# Fitting an antibody to a charged patch on a ParB-domain protein

A charged protein surface poses an awkward problem for a binder. Its side chains are comfortable in water, and covering them costs energy that new interactions must repay. The site in this study, on a ParB N-terminal domain-containing protein from Streptomyces, mixed arginine, lysine and acidic residues across helices and a short connecting loop.

The target sequence: MTGMPYQGRLSTGLFNDRQIRAKEFNRWDQCHSAFTRGKRREIVDGYKAEITKRGGPKQPIWLDVDDATGHVYIGDGHHRAVALMELGVTEFAFHWRSCAKGGWFTMPPLERETFPFHLLSL

The starting antibody Fv: VH: EVKLEESGGGLVQPGGSMKLSCATSGFTFSSYLMDWVRQSPEKGLEWVAEIGLKSLSYATYYAESVKGRFTISRDDSKRRVYLQMNTLRAEDTGIYYCTGAKLGVTYIQYWGQGTLVTVSA VL: DVVMTQTPLSLPVSLGNQASISCRSSQSLSYGKGKNYLHWYLQKPGQSPKLLIYKASNRASGVPDRFSGSGSGTDFTLKISRVEAEDLGVYFCSQDDELPLTFGSGTKLEIK

Backbone model:
């Protein structure tokens, strides 16, 4: 197999506590608070510069879909997500994978398997 | 010359309210995180609240000891920061400083002269 | 919350002598490559605090070279090589790696 995961695009407006959730934090407001200062702020600012220069981040955001609940989380890319939101960028590129145990155990992505977009419907 | 000038302090009874104001000049106010920091003999320097700039959607953050009682706000057109303090307690007594830190740098670069708030029966 | 422990609380010193102030944090304030989220402020009598040293070792504008900062991780030191009368006041360490911002209890530098 080539091992190429599906790549899609989604609205950054979906970064909220009801649709695409912040796994590292219980709520998005806690994520934003944690990223106001220090080393996390420097990481966000680095991504803001990268996104401004390139028109987008070098690496797509990874979304983790919890098979048991259908919840969708940022698996990798919390700093990139915050950087995109602060810049007012409306769409982002992503890969996805399924996970279990609240995101603790991730499965390898299947080649070209389309994201289950219906999970983001309210 | 950079200036941060606090006003609005004074004597107030427990349970009362007070609004502090901070007038600023000499720097690009809209590029700065703005904070209130207070100083008392008992607790030393204590961070109170922060308000972000427009690119952070003016997000606000509060010390646990003041959450729900204090509200920080800013007016970029007037270059001012405010602290509305409600349900004041004796432990809120202290000198309140308006402070500024440029986004991306984040350590406090500027301190105002302070305004004294005394909460006493 | 990051706890900042500062020693000594009072530091009497003769003019011209060296002074040394310690600050310890409850967690590392270092982010690889020497980035340190630890700062020093000086509050002279009757004044508000002013930035003295940022990122552990960088002097703020106008600060004489007799002031130096060092350290990493959880242990930081401020030194004054030859104390002058204008150096009197209270020195605070501070961290800005996370909210709430937290400060040391202060070190009062006194002549005697």
């Amino acid at each position: 197999m080539t091992g190429m995961p599906y790549q899609g695009r989604l609205s950054t407006g979906l970064f909220n506590d009801r649709q695409i959730r912040a796994k590292e934090f219980n709520r998005w407001d806690q994520c934003h608070s944690a990223f106001t200062r220090g080393k996390r702020r420097e990481i966000v600012d680095g991504y803001k510069a990268e996104i401004t220069k390139r028109g987008g981040p070098k690496q797509p955001i990874w979304l983790d879909v919890d098979d048991a609940t259908g919840h969708v989380y940022i698996g990798d890319g919390h700093h990139r997500a915050v950087a995109l939101m602060e810049l007012g960028v409306t769409e982002f590129a992503f890969h996805w994978r399924s996970c279990a145990k609240g995101g603790w155990f991730t499965m390898p992505p299947l080649e070209r398997e389309t994201f289950p977009f219906h999970l983001l419907s309210l | 010359e950079v200036k941060l000038e606090e006003s609005g302090g004074g004597l107030v009874q427990p349970g009362g309210s007070m609004k502090l104001s901070c007038a600023t000049s000499g720097f690009t106010f809209s590029s700065y995180l703005m904070d209130w920091v207070r100083q008392s003999p008992e607790k030393g320097l204590e961070w109170v609240a922060e308000i972000g700039l427009k690119s952070l959607s003016y997000a606000t953050y509060y010390a646990e000891s003041v959450k729900g009682r204090f509200t920080i706000s800013r007016d970029d057109s007037k270059r001012r920061v405010y602290l509305q303090m409600n349900t004041l307690r004796a432990e809120d007594t202290g000198i309140y400083y308006c402070t500024g830190a440029k986004l991306g740098v984040t350590y406090i670069q500027y301190w105002g002269q302070g305004t004294l708030v005394t909460v006493s029966a | 919350d990051v706890v900042m422990t500062q020693t000594p609380l009072s530091l009497p010193v003769s003019l011209g002598n060296q002074a040394s102030i310690s600050c310890r944090s409850s967690q590392s304030l270092s982010y690889g490559k020497g980035k340190n989220y630890l700062h020093w402020y000086l509050q002279k009598p009757g004044q508000s605090p002013k930035l003295l040293i940022y990122k552990a070792s960088n002097r703020a504008s106008g600060v004489p070279d007799r002031f130096s900062g060092s350290g990493s991780g959880t242990d930081f030191t401020l030194k004054i090589s030859r104390v002058e009368a204008e150096d009197l006041g209270v020195y605070f360490c501070s961290q800005d790696d996370e909210l709430p911002l937290t400060f040391g209890s202060g070190t009062k530098l006194e002549i005697k």

Residues are numbered sequentially along each chain, and antibody residues are labelled heavy or light. Every structure and effect on binding described here was computed, not measured.

In the starting model, heavy D35 and E50 both formed salt bridges with R37 in the target's loop. Light D97 paired with target K39 and light K35 with target E42, while light Y31 and Y37 lay against the same stretch. Each trial altered the best design so far, called the reference.

## 1. Heavy E50P

In the heavy E50P variant, the predicted interaction with the target was greatly strengthened. The CDR-H2 glutamate had formed a salt bridge with target R37, which proline only grazed. Elsewhere, heavy T60 gained a backbone hydrogen bond to target S33, light L99 settled against that serine, and light D96 met target R37.

With heavy D35 already pairing with the arginine, a second carboxylate may have cost more to bury than it returned. This variant became the reference.

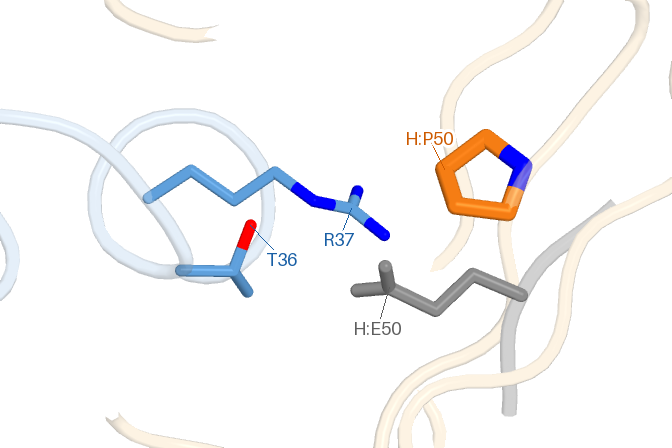
Heavy E50P beside target T36 and R37, with the old side chain in gray, the new one in orange and target residues in blue. Dashes in these pictures mark polar contacts in a single prediction; the text follows the consensus of the predictions, so the two can differ.

## 2. Heavy D35S/light Y31R

The binder bearing heavy D35S/light Y31R was predicted to fall far short of the reference. Heavy D35 had paired with target R37, and light Y31 had rested on target K39 and I43. The variant could not be placed reliably on the target. Removing an arginine's acidic partner and putting a positive charge beside a lysine were both plausible causes.

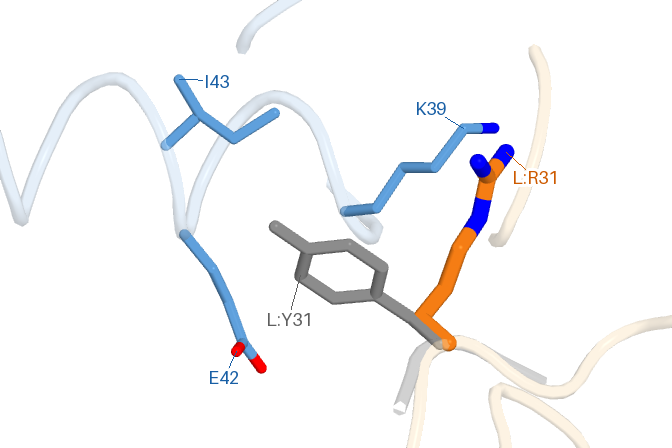
Light Y31R near target K39, E42 and I43, with the variant laid onto the reference pose.

## 3. Heavy P50E/L56V

For heavy P50E/L56V, the prediction was sharply reduced binding. In the reference, heavy P50 had skimmed target R37 and heavy L56 had leaned on target E86, but no dependable pose emerged for the variant. Undoing the earlier proline substitution probably hurt, although the shorter valine could also have contributed.

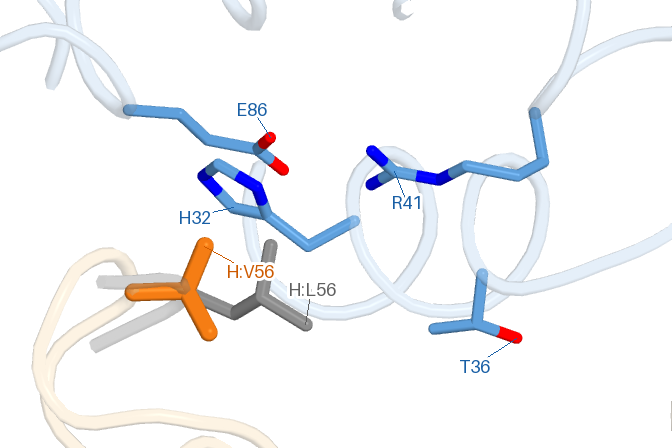
Heavy L56V with target H32, T36, R41 and E86.

## 4. Light K35D/D97Y

In the light K35D/D97Y variant, modelled binding was roughly preserved. Light position 35 exchanged a salt bridge with target E42 for a close approach of like charges. At light 97, tyrosine lay against target K39, replacing a salt bridge and a hydrogen bond to its backbone.

Packing also changed elsewhere: heavy W47 and P50 gained contact with target R37, while heavy L103 lost target R41. Such rearrangements may have offset the poorer charge pairing, but the contacts did not clearly explain the tie. Neither substitution was kept.

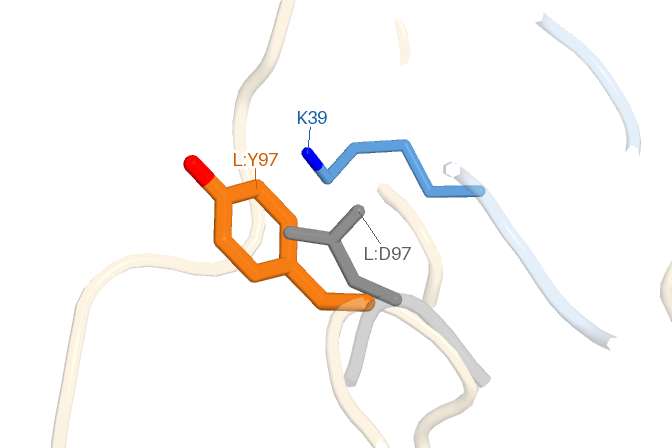
Light D97Y beside target K39, with the old binder laid onto the new pose.

## 5. Heavy L56V/light Y37D

The binder bearing heavy L56V/light Y37D underperformed the reference by a wide predicted margin, and its pose was uncertain. Light Y37 had covered target G38, K39 and E42 and hydrogen-bonded to that glutamate. Aspartate would remove the ring and bring two acids together, though this trial could not separate that effect from shortening heavy L56 beside target E86.

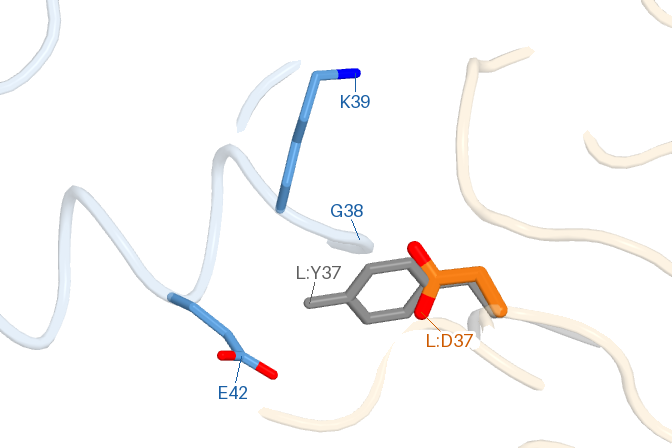
Light Y37D near target G38, K39 and E42, with the variant laid onto the reference pose.

## 6. Heavy A59V

The prediction for heavy A59V was essentially unchanged binding. This CDR-H2 alanine had touched target D29 and H32, whereas valine touched H32 and S33. Heavy L33 lost contact with target T36, as did light D96 with target R37. The extra bulk seemed merely to redistribute packing, and alanine stayed.

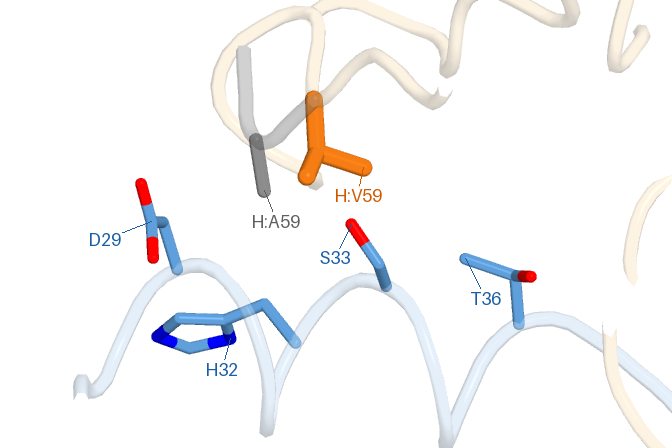
Heavy A59V with target D29, H32, S33 and T36.

## 7. Heavy P50E/A101S

In the heavy P50E/A101S variant, the computed interaction was weakened. Glutamate restored its salt bridge with target R37, and serine hydrogen-bonded to the same arginine, which alanine had hardly reached. However, two contacts that had arrived with proline disappeared: heavy T60 to target S33 and light D96 to target R37.

More polar bonds to the arginine apparently did not compensate for a poorer fit around it. The reference stood.

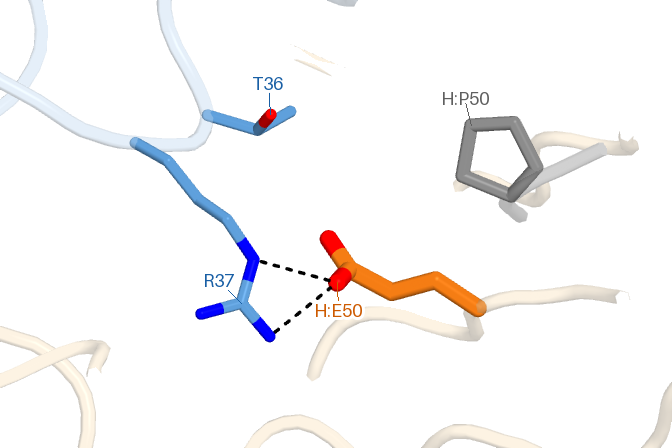
Heavy P50E beside target T36 and R37.

## 8. Heavy P50R/light D97N

The binder bearing heavy P50R/light D97N was predicted to do far worse than the reference. Without a trustworthy pose, charge offered only a tentative explanation. Arginine introduced a positive group where proline had bordered target R37, and asparagine removed the negative charge that had paired with target K39.

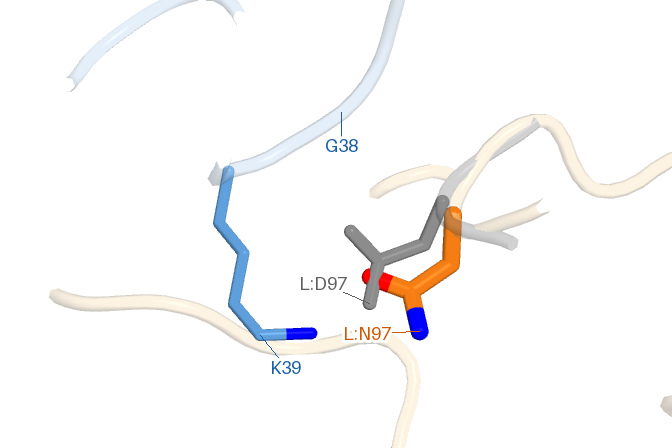
Light D97N near target G38 and K39, with the variant laid onto the reference pose.

## 9. Heavy D35E/light Y37I

For heavy D35E/light Y37I, the calculation pointed to a large loss of binding and left the pose unresolved. Glutamate kept the charge facing target R37, but its extra length may have spoiled the salt bridge. Isoleucine lacked both the flat ring that had covered target G38, K39 and E42 and the hydroxyl available for hydrogen bonding. Either substitution could have been responsible.

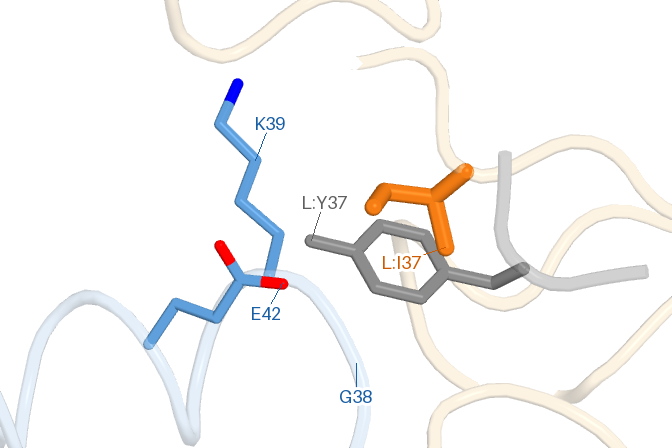
Light Y37I with target G38, K39 and E42.

## 10. Heavy L33G

In the heavy L33G variant, the predicted interaction was weakened. The CDR-H1 leucine had rested against target T36 and R37, while glycine made no consistent contact. The antibody shifted, gaining some packing elsewhere but losing the salt bridge from light K35 to target E42. A substantial side chain here probably helped seat the antibody, and glycine was not adopted.

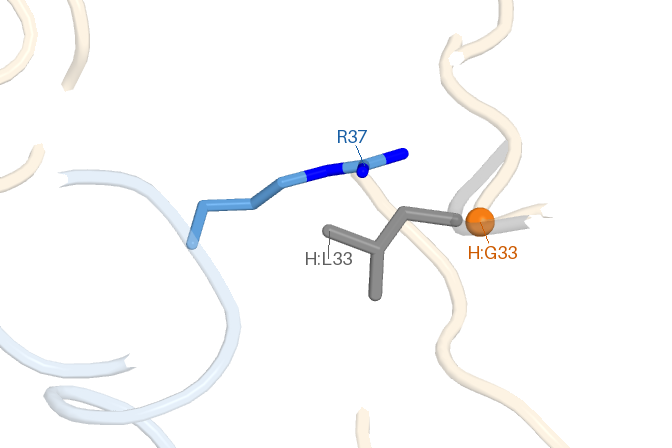
Heavy L33G beside target R37, with the old binder laid onto the new pose.

## 11. Heavy G104R

The binder bearing heavy G104R trailed the reference badly in predicted binding, with no convincing placement on the target. This CDR-H3 glycine had sat just within reach of target R41 and D45. Arginine could in principle pair with the aspartate, but crowding, repulsion from target R41 or lost backbone freedom may have dominated.

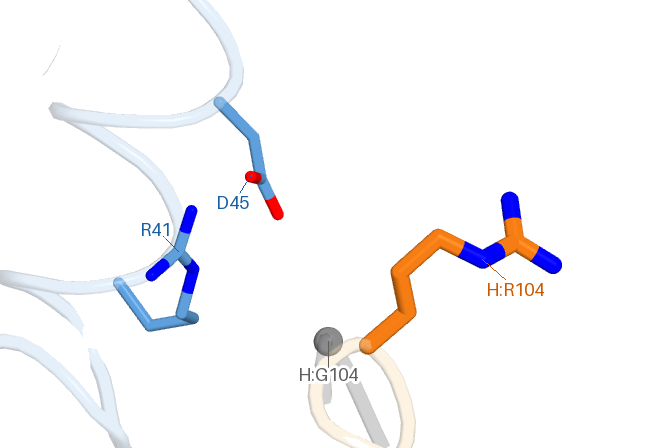
Heavy G104R with target R41 and D45.

## 12. Light L99M

Light L99M was predicted to leave binding about the same. Methionine lay against target S33 and A34 just as leucine had, and heavy T60 added a backbone hydrogen bond to target Q30. Similarly sized nonpolar side chains appeared interchangeable at this CDR-L3 position, and the reference kept leucine.

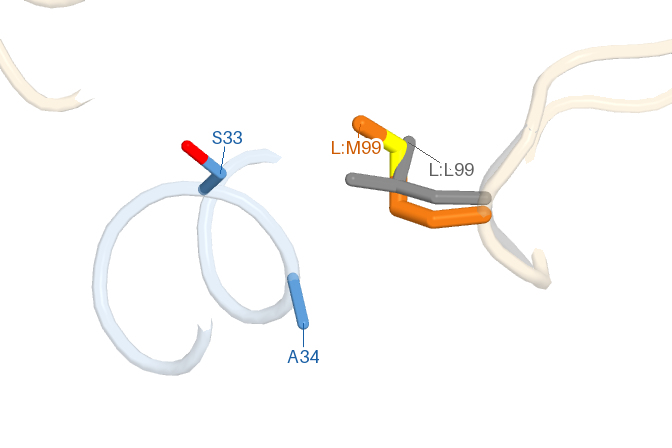
Light L99M beside target S33 and A34.

## 13. Light D97G/L99Y

In the light D97G/L99Y variant, the modelled interaction was much weaker. Glycine made a backbone hydrogen bond to target K39 but gave up aspartate's salt bridge. Tyrosine retained leucine's contacts with target S33 and A34 and also reached target F25. Elsewhere, light K35 lost its salt bridge with target E42.

The added packing may have been too little to repay the lost charge pairs, though neither substitution could be blamed alone.

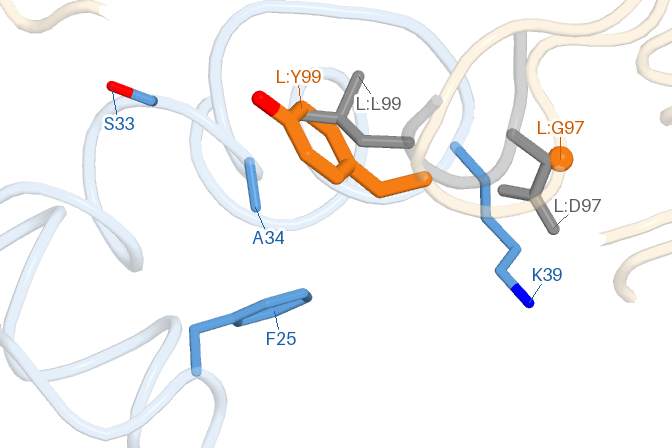
Light D97G/L99Y with target F25, S33, A34 and K39, with the old binder laid onto the new pose.

## 14. Heavy L33F/L56D

The binder bearing heavy L33F/L56D was predicted to outperform the reference by a wide margin. Where heavy L33 had touched target T36 and R37, phenylalanine lay against R37 and R41. Heavy D56 formed a salt bridge with target R41 while remaining close to the old leucine's partner, target E86, despite their like charges. The pose shifted, bringing heavy W47 and P50 against target R37 and taking heavy L103 off target R41.

Aromatic rings suit arginine's flat, charged end, and aspartate complements its charge, so both substitutions may have helped. They entered the new reference together, their separate contributions unknown.

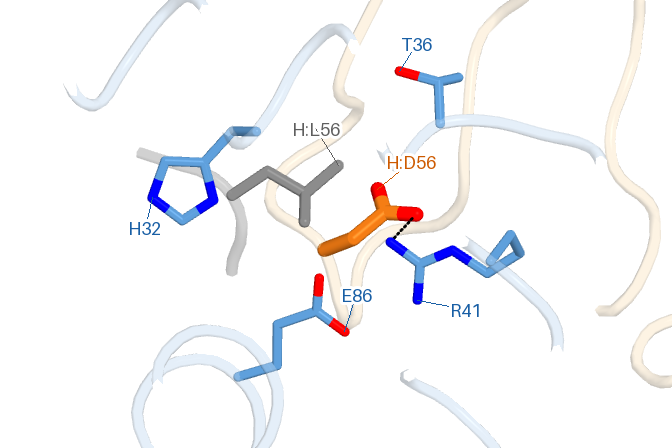
Heavy L56D with target H32, T36, R41 and E86.

## 15. Light Y37D

For light Y37D alone, the prediction was greatly reduced binding. Tyrosine had packed against target K39 and E42 and hydrogen-bonded to the latter, whereas the variant yielded no reliable pose. This time the loss belonged to one substitution, probably because it stripped away the ring and set an acid beside target E42. Tyrosine was retained.

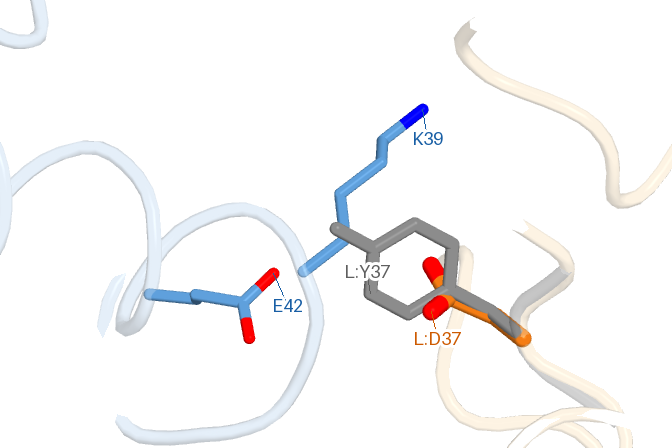
Light Y37D near target K39 and E42, with the variant laid onto the reference pose.

## What this target wants from a binder

The best design carried heavy L33F/E50P/L56D. Its predicted binding was far better than that of the starting antibody, and its interface was modelled with moderate confidence.

Its sequence: VH: EVKLEESGGGLVQPGGSMKLSCATSGFTFSSYFMDWVRQSPEKGLEWVAPIGLKSDSYATYYAESVKGRFTISRDDSKRRVYLQMNTLRAEDTGIYYCTGAKLGVTYIQYWGQGTLVTVSA VL: DVVMTQTPLSLPVSLGNQASISCRSSQSLSYGKGKNYLHWYLQKPGQSPKLLIYKASNRASGVPDRFSGSGSGTDFTLKISRVEAEDLGVYFCSQDDELPLTFGSGTKLEIK

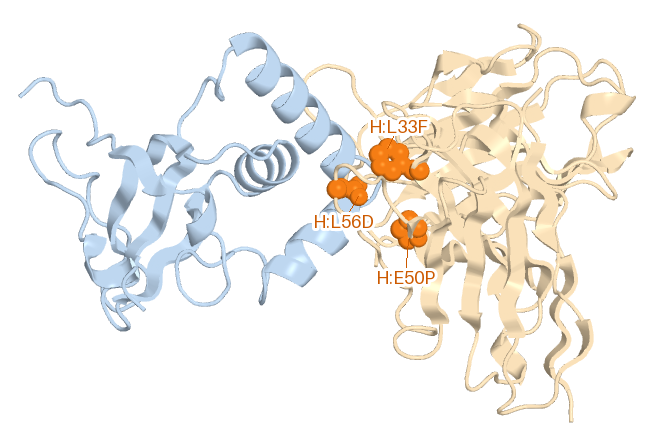
The final complex, with the target in pale blue, the binder in pale orange and side chains that differ from the start as orange spheres.

The predictions favored meeting the target's arginines with a mix of charge and packing. Target R37 had an acidic partner in heavy D35 and was surrounded by heavy F33, W47 and P50 and light L99, with backbone hydrogen bonds from heavy V105 and T106. Target R41 shared the ring of heavy F33 and paired with heavy D56.

On the light chain, the favored design set tyrosines at 31 and 37 against target K39, an acid at 97 opposite that lysine, and lysines at 35 and 55 opposite target E42. There was some latitude: heavy A59V, light L99M and the light K35D/D97Y pair each made little predicted difference.

The predictions argued most directly against glutamate at heavy 50, glycine at heavy 33, arginine at heavy 104 and aspartate at light 37. Overall, they favored a well-placed countercharge within close aromatic and nonpolar packing over simply adding more salt bridges.